User: What surface does this antibody Fv cover on its target, a bacterial single-stranded DNA-binding protein?

Target: MIDVNKLLEEAIRETENLKEGEVFLVRDLFKGYMWNRIAVNERLLLGILFLNYVHTNKGCLQAIEKTSSHQQKYKKTQRY

Starting heavy and light chains: VH: EVQLVQSGAEVKKPGASVKVSCKASGYTYRYALVYWVRQAPGQGLEWIGEIKLPNGGTNFNEKFKSRATLTVDTSTSTAYLELSSLRSEDTAVYYCARVFVETYWGQGTLVTVSS VL: DIQMTQSPSSLSASVGDRVTITCKASQNVGLALAWFQQKPGKAPKGLIYSAFVLQSGVPSRFSGSGSGTDFTLTISSLQPEDFATYYCQQLYGNPLTFGQGTKVEIK

This is the structural model for those sequences.
């Protein structure tokens, strides 16, 4: 069983590779096959944890409007 | 298991400064933030400010912004709060906390300000 | 600033009781809500993060629920070690703010 807090760390680390202004979903931070190995309940929890991380660490990432299918979008900020 | 160990109690006179340290164990410090809270005798918790790791970005409660300084020494995994121009109403227990999803607290540092 | 209001401010309960504490935010904070326990002379201890997720090492008798503005901490069967003061905290907006606390006392 994958530790969701470890998945969160991996996701945050991958955001360091994004260019400022890029828009993404949490799933975009993983290779497709790695994302597919994550159980659905773990993906849902990861999404909640990532959103809360962004709110707490307002500086590098910004939550923006959701997709039409209600997936939370994020933007790599240019503030620093 | 994250542990935060704070420096010992301090007694200060009005007008002085105090610097409280908060040493964390573990490498998970990279994406965490450290915030500081104080608790006056018999009172609730008052947030002072935070410092983000790794970039050192800070945010402060406006009440403390002119008097508080937050720093981090990454080589020792130690965060610092410095509060200047102390007054008697600054007498409190000062806590550090480290937040990455879960929150872990230091044991507290009593700062007493008296003439 | 986002104001956090806890209810009740204190309560008396017996071992084995179900205890419910509420926390109301003045603005929508989503799920960015934590609960802490504090015993006299001790540092706060994390219980719940993200409104409903148990922190590591916290007994399963503790649970959190709610989102947006209304949040609840529940202790399903109060134990002797649970007599303490409980605080909520929003982590959505700066300054990070705490509720005023709820003291749980022995009846």
């Amino acid at each position: 069983m994958i530790d969701v807090n470890k998945l969160l760390e991996e996701a945050i680390r991958e955001t360091e590779n994004l260019k400022e202004g890029e828009v993404f979903l949490v799933r975009d931070l993983f290779k497709g096959y790695m994302w597919n190995r994550i159980a659905v309940n773990e993906r849902l929890l990861l999404g909640i944890l990532f959103l809360n991380y962004v709110h707490t660490n307002k500086g590098c990432l910004q939550a923006i409007e959701k997709t039409s299918s209600h997936q939370q979008k994020y933007k790599k900020t240019q503030r620093y | 298991e994250v542990q935060l160990v704070q420096s010992g109690a301090e007694v200060k006179k009005p007008g002085a400064s105090v610097k409280v340290s908060c040493k964390a164990s573990g490498y998970t410090y990279r994406y965490a933030l450290v915030y500081w809270v104080r608790q006056a005798p018999g009172q609730g918790l008052e947030w002072i400010g935070e410092i983000k790791l790794p970039n050192g970005g800070t945010n402060f409660n406006e009440k403390f912004k002119s008097r508080a300084t937050l720093t981090v020494d990454t080589s020792t995994s130690t965060a610092y709060l410095e509060l200047s121009s102390l007054r008697s109403e600054d007498t409190a227990v000062y806590y550090c906390a480290r937040v990455f999803v879960e929150t872990y607290w230091g044991q507290g540092t009593l700062v007493t300000v008296s003439s | 600033d986002i104001q956090m209001t806890q209810s009740p401010s204190s309560l008396s309960a017996s071992v084995g009781d179900r205890v419910t504490i509420t926390c109301k935010a003045s603005q929508n904070v989503g799920l960015a809500l934590a609960w802490f326990q504090q015993k006299p002379g001790k540092a706060p201890k994390g219980l719940i993060y993200s409104a409903f997720v148990l922190q590591s090492g916290v007994p399963s008798r503790f649970s959190g629920s709610g989102s947006g503005t209304d949040f609840t901490l529940t202790i399903s069967s109060l134990q002797p070690e649970d007599f303490a003061t409980y605080y909520c905290q929003q982590l959505y907006g700066n300054p990070l703010t705490f509720g005023q606390g709820t003291k749980v006392e022995i009846k």

Advisor: It covers a mostly helical face. On the target, Leu8, Ile12, Ile48 and Leu49 offer hydrophobic surface, flanked by charged Glu9, Arg13 and Glu16 and by a polar stretch from Asn52 to the loop residue Lys58. The heavy chain mainly covers Leu8 to Glu16, and the light chain Ile48 to Lys58. Numbering is sequential along each chain.

All structures and binding outcomes here are computed, and none is measured.

User: If the binder carried light L91W, would its predicted binding get stronger?

Advisor: No, it would weaken sharply instead. Light Leu91, in CDR-L3, only grazes target His55 and Thr56. With tryptophan, the complex cannot be placed reliably, so there are no new contacts to read. The broad double ring may be too much for this space. The starting design remains the parent sequence.

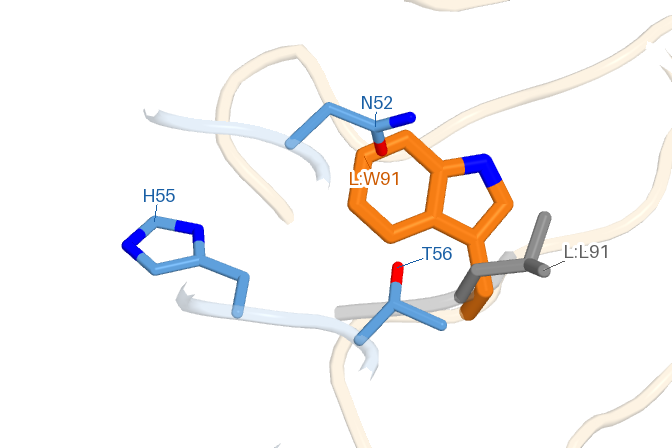
Light L91W near target Asn52, His55 and Thr56, with the old side chain gray, the new one orange and target residues blue. These views use one predicted model apiece and draw its polar contacts as dashes; some don't hold up in repeat predictions, and the text doesn't count them.

User: Relative to the parent sequence, would heavy Y31P be expected to raise or lower binding?

Advisor: Lower it, most likely. Heavy Tyr31, in CDR-H1, lies against target Ile12, Arg13 and Glu16 and hydrogen-bonds to Glu16. Proline meets only target Glu16 and Tyr80, and the pose shifts. Heavy Val101 takes over target Leu8 from heavy Phe100, while light Leu31 loses target Ile48 and Asn52. Proline probably cannot replace tyrosine's broad ring and hydroxyl.

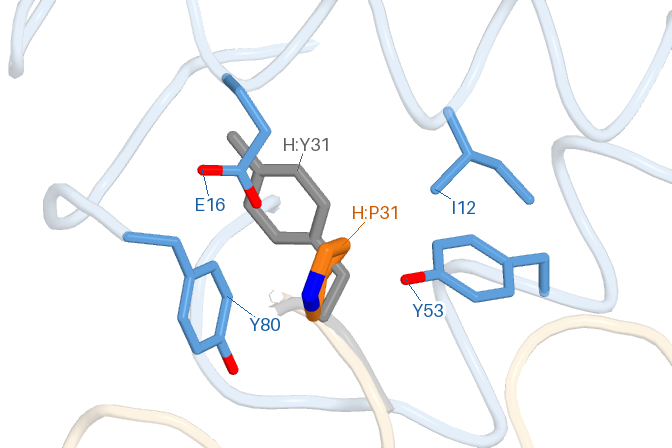
Heavy Y31P with target Ile12, Glu16, Tyr53 and Tyr80, the old binder laid onto the new pose.

User: How does heavy Y31D affect the thermodynamic favourability of binding?

Advisor: It goes down in the prediction. Aspartate gives up tyrosine's packing on target Ile12 and Arg13 and its hydrogen bond, and puts a negative charge beside target Glu16. The pose moves again, with light Tyr49 leaving target Leu49 and bonding to target Asn5. Repulsion plausibly adds to the cost of losing the ring, and Tyr31 stays.

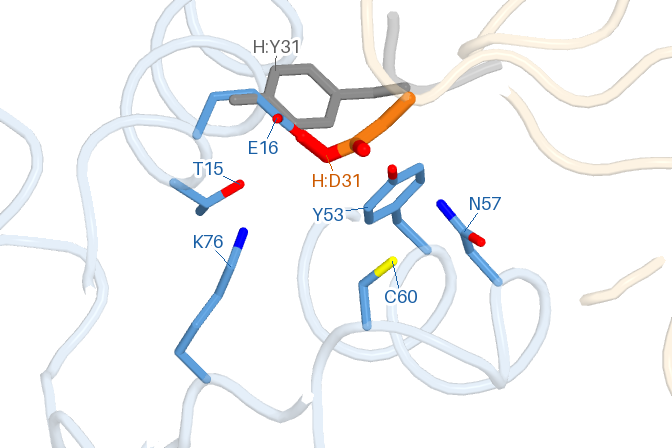
Heavy Y31D with target Thr15, Glu16, Tyr53, Asn57, Cys60 and Lys76, the old binder laid onto the new pose.

User: Would heavy F100Y count as an affinity-maturing swap?

Advisor: No, it erodes predicted affinity severely. Heavy Phe100, in CDR-H3, rests on target Leu8, Glu9 and Ile12, whereas the tyrosine design has no dependable pose. The only addition is a hydroxyl, which may crowd this largely hydrophobic patch or be buried without a partner.

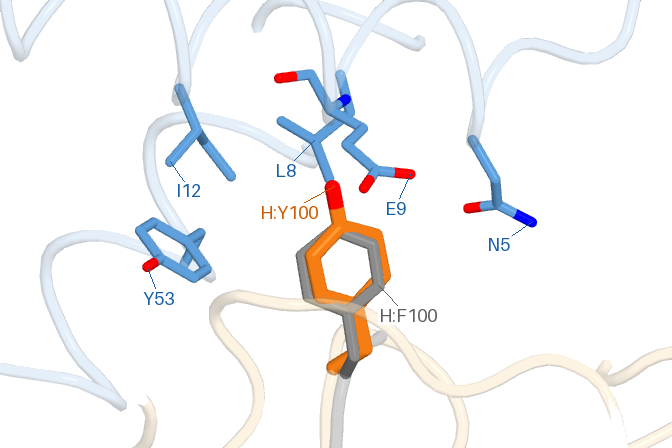
Heavy F100Y with target Asn5, Leu8, Glu9, Ile12 and Tyr53.

User: Rate light L96N: helps, hurts, or neutral?

Advisor: Helps, according to the prediction. Light Leu96, in CDR-L3, has no lasting contact with the target, and asparagine just brushes target Lys58. Light Leu91 now settles on target Thr56, although backbone hydrogen bonds from light Leu31 to target Asn52 and light Tyr92 to target Lys58 disappear. A small polar residue may suit the lysine's surroundings, but the contacts do not clearly explain the gain. This design becomes the parent sequence.

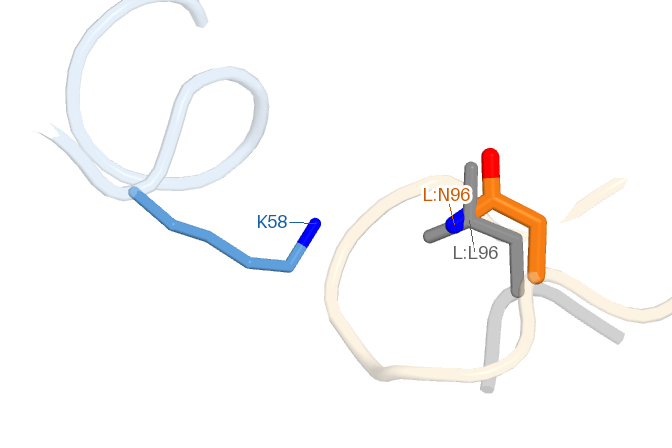
Light L96N beside target Lys58.

User: Can the light A32Y design out-bind the parent sequence?

Advisor: No, it is predicted to fall short. Light Ala32, in CDR-L1, sits at the fringe of target Asn52 and Thr56. Tyrosine presses on target Asn52 and His55, but heavy Lys52 loses its hydrogen bonds to the backbone of target Asn57 and Lys58, and light Leu91 leaves target Thr56. The larger ring seems to win its contacts at its neighbours' expense.

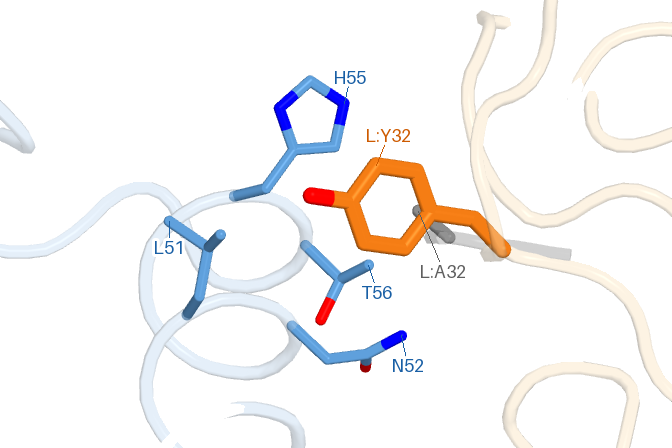
Light A32Y with target Leu51, Asn52, His55 and Thr56.

User: If the binder carried light F52W, would binding get stronger?

Advisor: No, predicted binding would stay about the same. At this CDR-L2 position, both rings lie against target Ile48. Phenylalanine apparently covers the available surface already, and it stays.

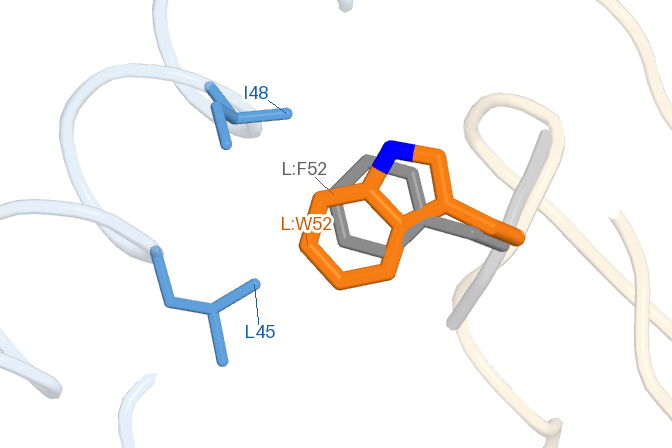
Light F52W with target Leu45 and Ile48.

User: Would heavy F100L be expected to raise or lower binding?

Advisor: Lower it, most likely. In the parent sequence, heavy Phe100 spans target Leu8, Glu9, Ile12 and Tyr53. Leucine keeps Leu8 and Tyr53 but no longer reaches Glu9 or Ile12, and heavy Tyr31 also loses target Tyr53. Together with the tyrosine result, this suggests a close fit to phenylalanine's flat, nonpolar ring.

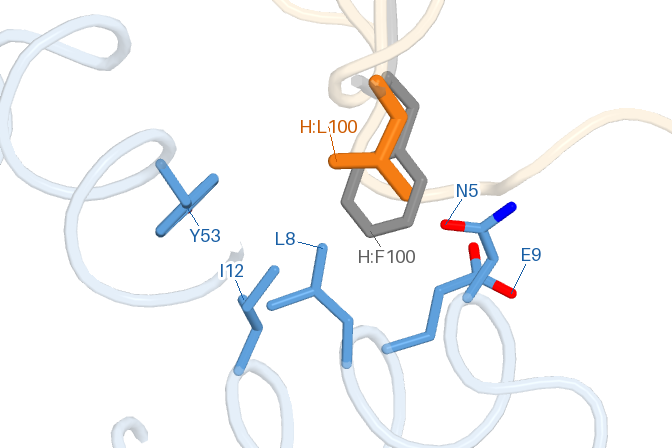
Heavy F100L with target Asn5, Leu8, Glu9, Ile12 and Tyr53.

User: How does light V53L affect the favourability of binding?

Advisor: It goes up in the prediction. Light Val53, in CDR-L2, only skims target Leu45 and Leu49, while the longer leucine rests against Leu45. That hydrophobic contact may outweigh the packing lost elsewhere, between heavy Tyr29 and target Glu9 and between target Tyr53 and both heavy Tyr31 and Phe100. The swap joins L96N in the parent sequence.

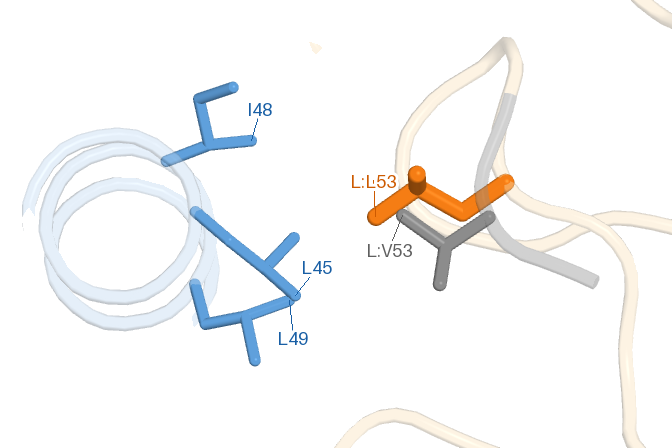
Light V53L with target Leu45, Ile48 and Leu49.

User: Would heavy Y29R be considered affinity-maturing?

Advisor: No, computed affinity stays flat. Heavy Tyr29, in CDR-H1, leans on target Asn5. Arginine keeps that contact, packs against target Glu9 and forms salt bridges with target Asp3 and Glu9. Such pairs may only repay the cost of shedding water and ordering a flexible side chain. The swap is not kept.

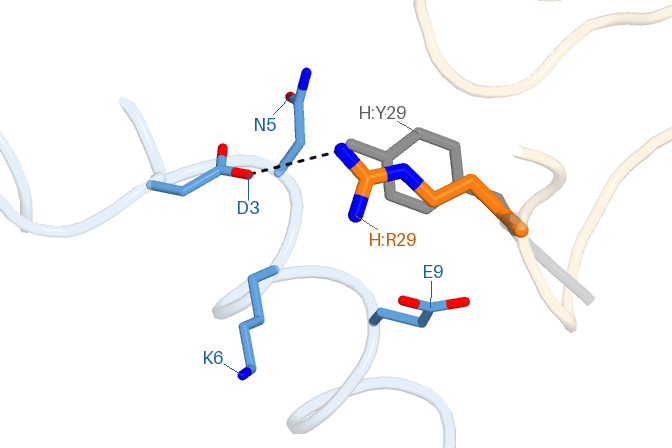
Heavy Y29R with target Asp3, Asn5, Lys6 and Glu9.

User: Rate light A51G: helps, hurts, or neutral?

Advisor: Neutral, as modelled. Neither alanine nor glycine at this CDR-L2 position holds a contact with the target. Heavy Tyr29 regains target Glu9 without evident benefit, and the parent sequence is unchanged.

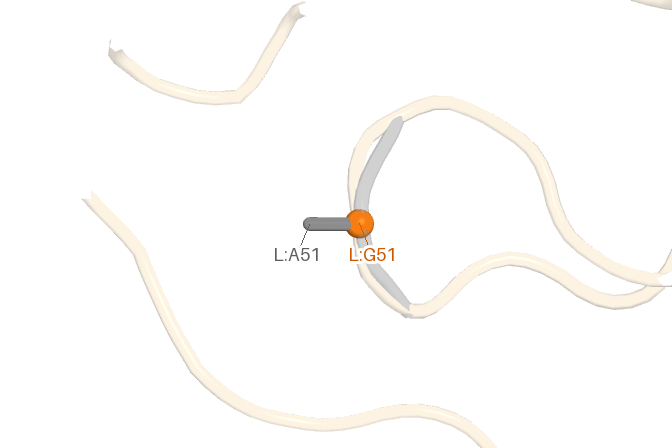
Light A51G, with no target residue close enough to be drawn.

User: Can the light G30K design out-bind the parent sequence?

Advisor: Yes, it is predicted to. Light Gly30, in CDR-L1, has no side chain to offer the target, whereas lysine lies against target His55. No salt bridge appears, so the benefit may come from packing by its long hydrocarbon stem. Light Ser50 loses its hydrogen bond to target Asn52, but the swap is carried forward with L96N and V53L.

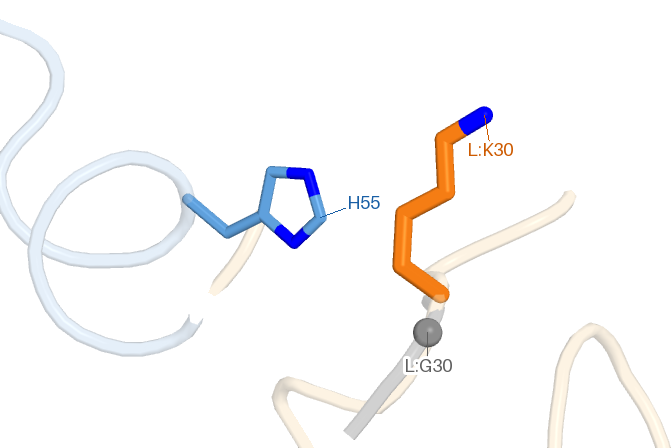
Light G30K beside target His55.

User: If the binder carried heavy R30K, would binding get stronger?

Advisor: No, it is expected to stay about the same. Heavy Arg30, in CDR-H1, now makes a backbone hydrogen bond to target Glu9 and sits near the like-charged target Arg13. Lysine keeps the bond and avoids Arg13, but heavy Lys52 nears target Arg79 and heavy Tyr27 loses its bond to target Glu9. These changes may cancel, and Arg30 stays.

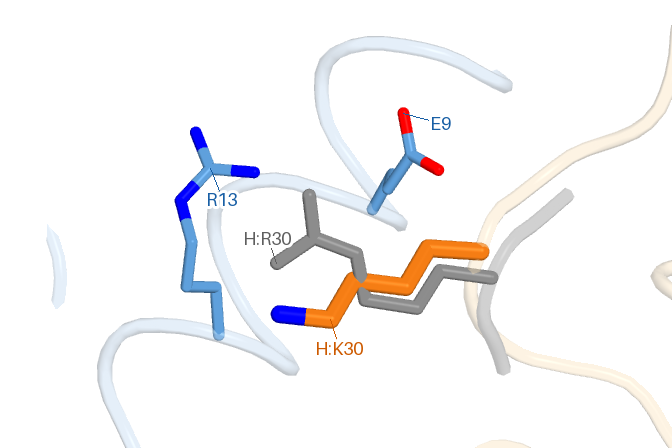
Heavy R30K with target Glu9 and Arg13.

User: Would light Y49L be expected to raise or lower binding?

Advisor: Neither; it would likely leave binding unchanged. Light Tyr49, a framework residue, by now only grazes target Leu49. Leucine is similarly loose against target Leu49 and Asn52, and heavy Tyr27 again loses its bond to target Glu9. Little seems to depend on this ring, and the swap is set aside.

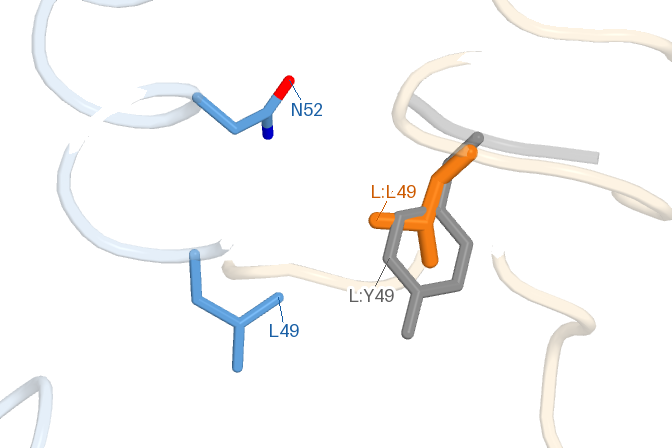
Light Y49L with target Leu49 and Asn52.

User: How does heavy V101E affect the favourability of binding?

Advisor: It is essentially unaffected in the prediction. Heavy Val101, in CDR-H3, sits on target Leu49. Glutamate retains that, reaches target Leu8 and hydrogen-bonds to target Asn52, while heavy Tyr27 loses contacts with target Lys6 and Glu9. Placing a charge among leucines may also offset the gains. Valine stays.

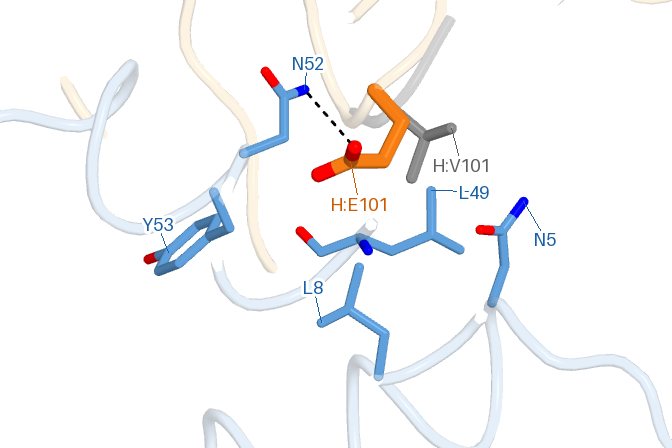
Heavy V101E with target Asn5, Leu8, Leu49, Asn52 and Tyr53.

User: Would light L91Y be an affinity-maturing swap?

Advisor: No, predicted affinity stays level. Light Leu91 now packs against target Thr56 and makes a backbone hydrogen bond to target Lys58. Tyrosine keeps both and adds packing and a hydrogen bond with target Asn52. However, heavy Glu50 loses its salt bridge to target Lys58, and heavy Lys52 its bond to the backbone of target Asn57. A single ring appears to fit where tryptophan, in an earlier parent sequence, fared badly, but leucine stays.

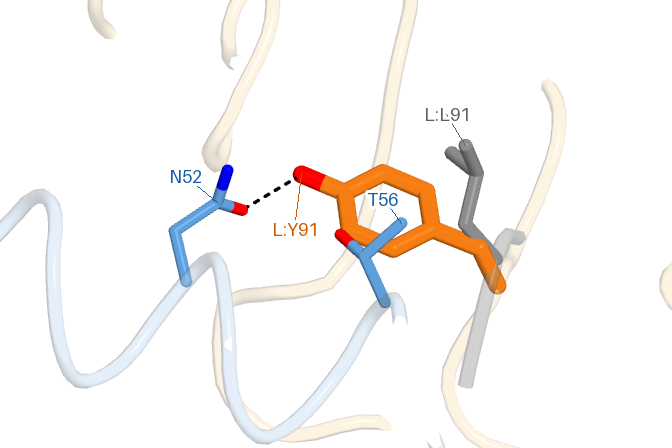
Light L91Y with target Asn52 and Thr56.

User: Rate heavy Y31K: helps, hurts, or neutral?

Advisor: Hurts, and by a large predicted margin. Heavy Tyr31 here covers target Glu9, Ile12, Arg13, Glu16 and Tyr53 and hydrogen-bonds to Glu16. Lysine forms a salt bridge with Glu16 but packs only on Ile12, and heavy Lys52 slips off target Asn57. Since proline, aspartate and lysine all do worse, the ring's broad coverage probably matters more than charge matching.

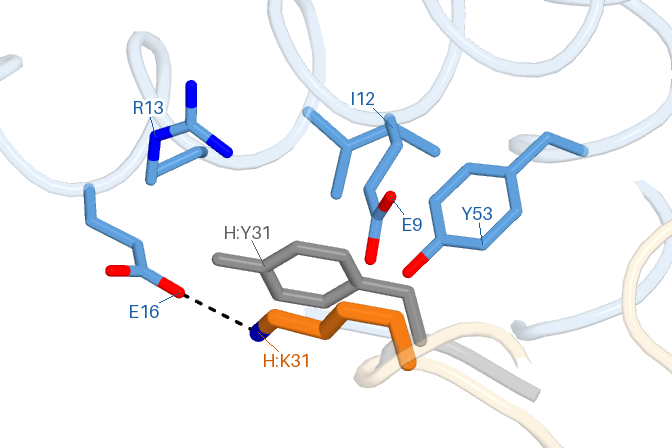
Heavy Y31K with target Glu9, Ile12, Arg13, Glu16 and Tyr53.

User: Can the heavy Y27H design out-bind the parent sequence?

Advisor: No, the prediction is a tie. Heavy Tyr27, in CDR-H1, lies against target Lys6 and hydrogen-bonds to target Lys6 and Glu9. Histidine keeps no stable contact, so those peripheral bonds seem to be worth little, perhaps because water can replace them. The swap is not adopted.

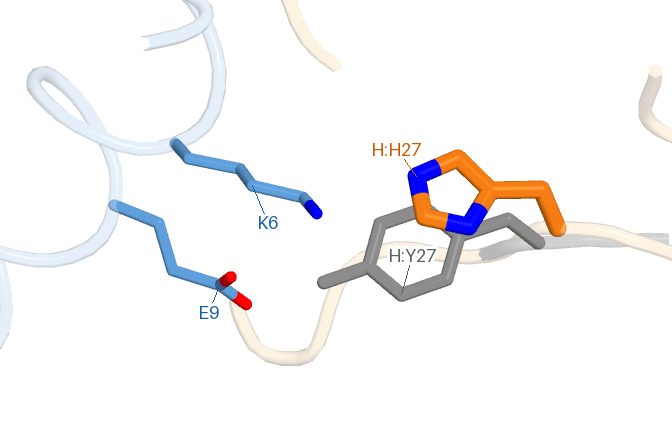
Heavy Y27H with target Lys6 and Glu9.

User: Which design comes out best overall?

Advisor: The one carrying light L96N, V53L and G30K with the original heavy chain. Its predicted binding is far better than the starting design's, and its interface is modelled with confidence.

Final sequence: VH: EVQLVQSGAEVKKPGASVKVSCKASGYTYRYALVYWVRQAPGQGLEWIGEIKLPNGGTNFNEKFKSRATLTVDTSTSTAYLELSSLRSEDTAVYYCARVFVETYWGQGTLVTVSS VL: DIQMTQSPSSLSASVGDRVTITCKASQNVKLALAWFQQKPGKAPKGLIYSAFLLQSGVPSRFSGSGSGTDFTLTISSLQPEDFATYYCQQLYGNPNTFGQGTKVEIK

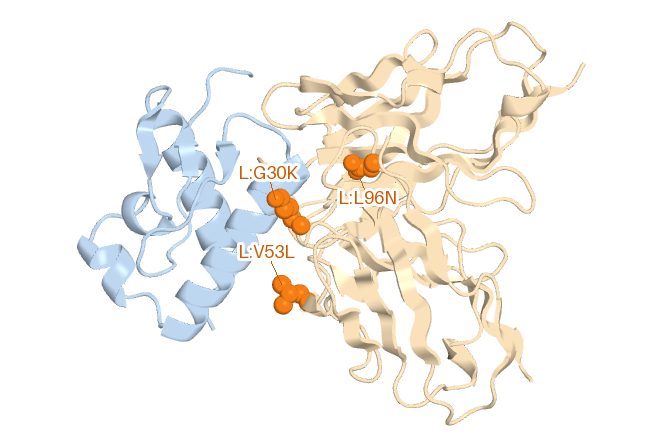
The whole final complex, target pale blue and binder pale orange, with side chains that differ from the start as orange spheres.

User: What does this target want from a binder?

Advisor: The predictions favor an aromatic core on the heavy chain: Tyr31 spread over target Ile12, Arg13 and Glu16, and Phe100 on target Leu8, Glu9 and Ile12. Hydrophobic heavy Val101 and light Phe52 cover target Leu49 and Ile48, though both tolerate a swap. Heavy Glu50 and Lys52 and light Leu91 hold the target stretch from Thr56 to Lys58.

At the light chain's edges, they favor a long side chain such as Lys30 against target His55, hydrophobic Leu53 toward target Leu45, and small, polar Asn96 near target Lys58. The last two are not firm contacts in the final model, so the reasons for their benefit remain tentative.

The predictions argue against trading heavy Tyr31 for proline or a charged residue, adding a hydroxyl to heavy Phe100 or shrinking it, and placing tryptophan at light 91 or tyrosine at light 32. Extra salt bridges and hydrogen bonds alone bring no predicted gain here, so the favored approach is to add modest edge contacts while keeping the core's packing intact.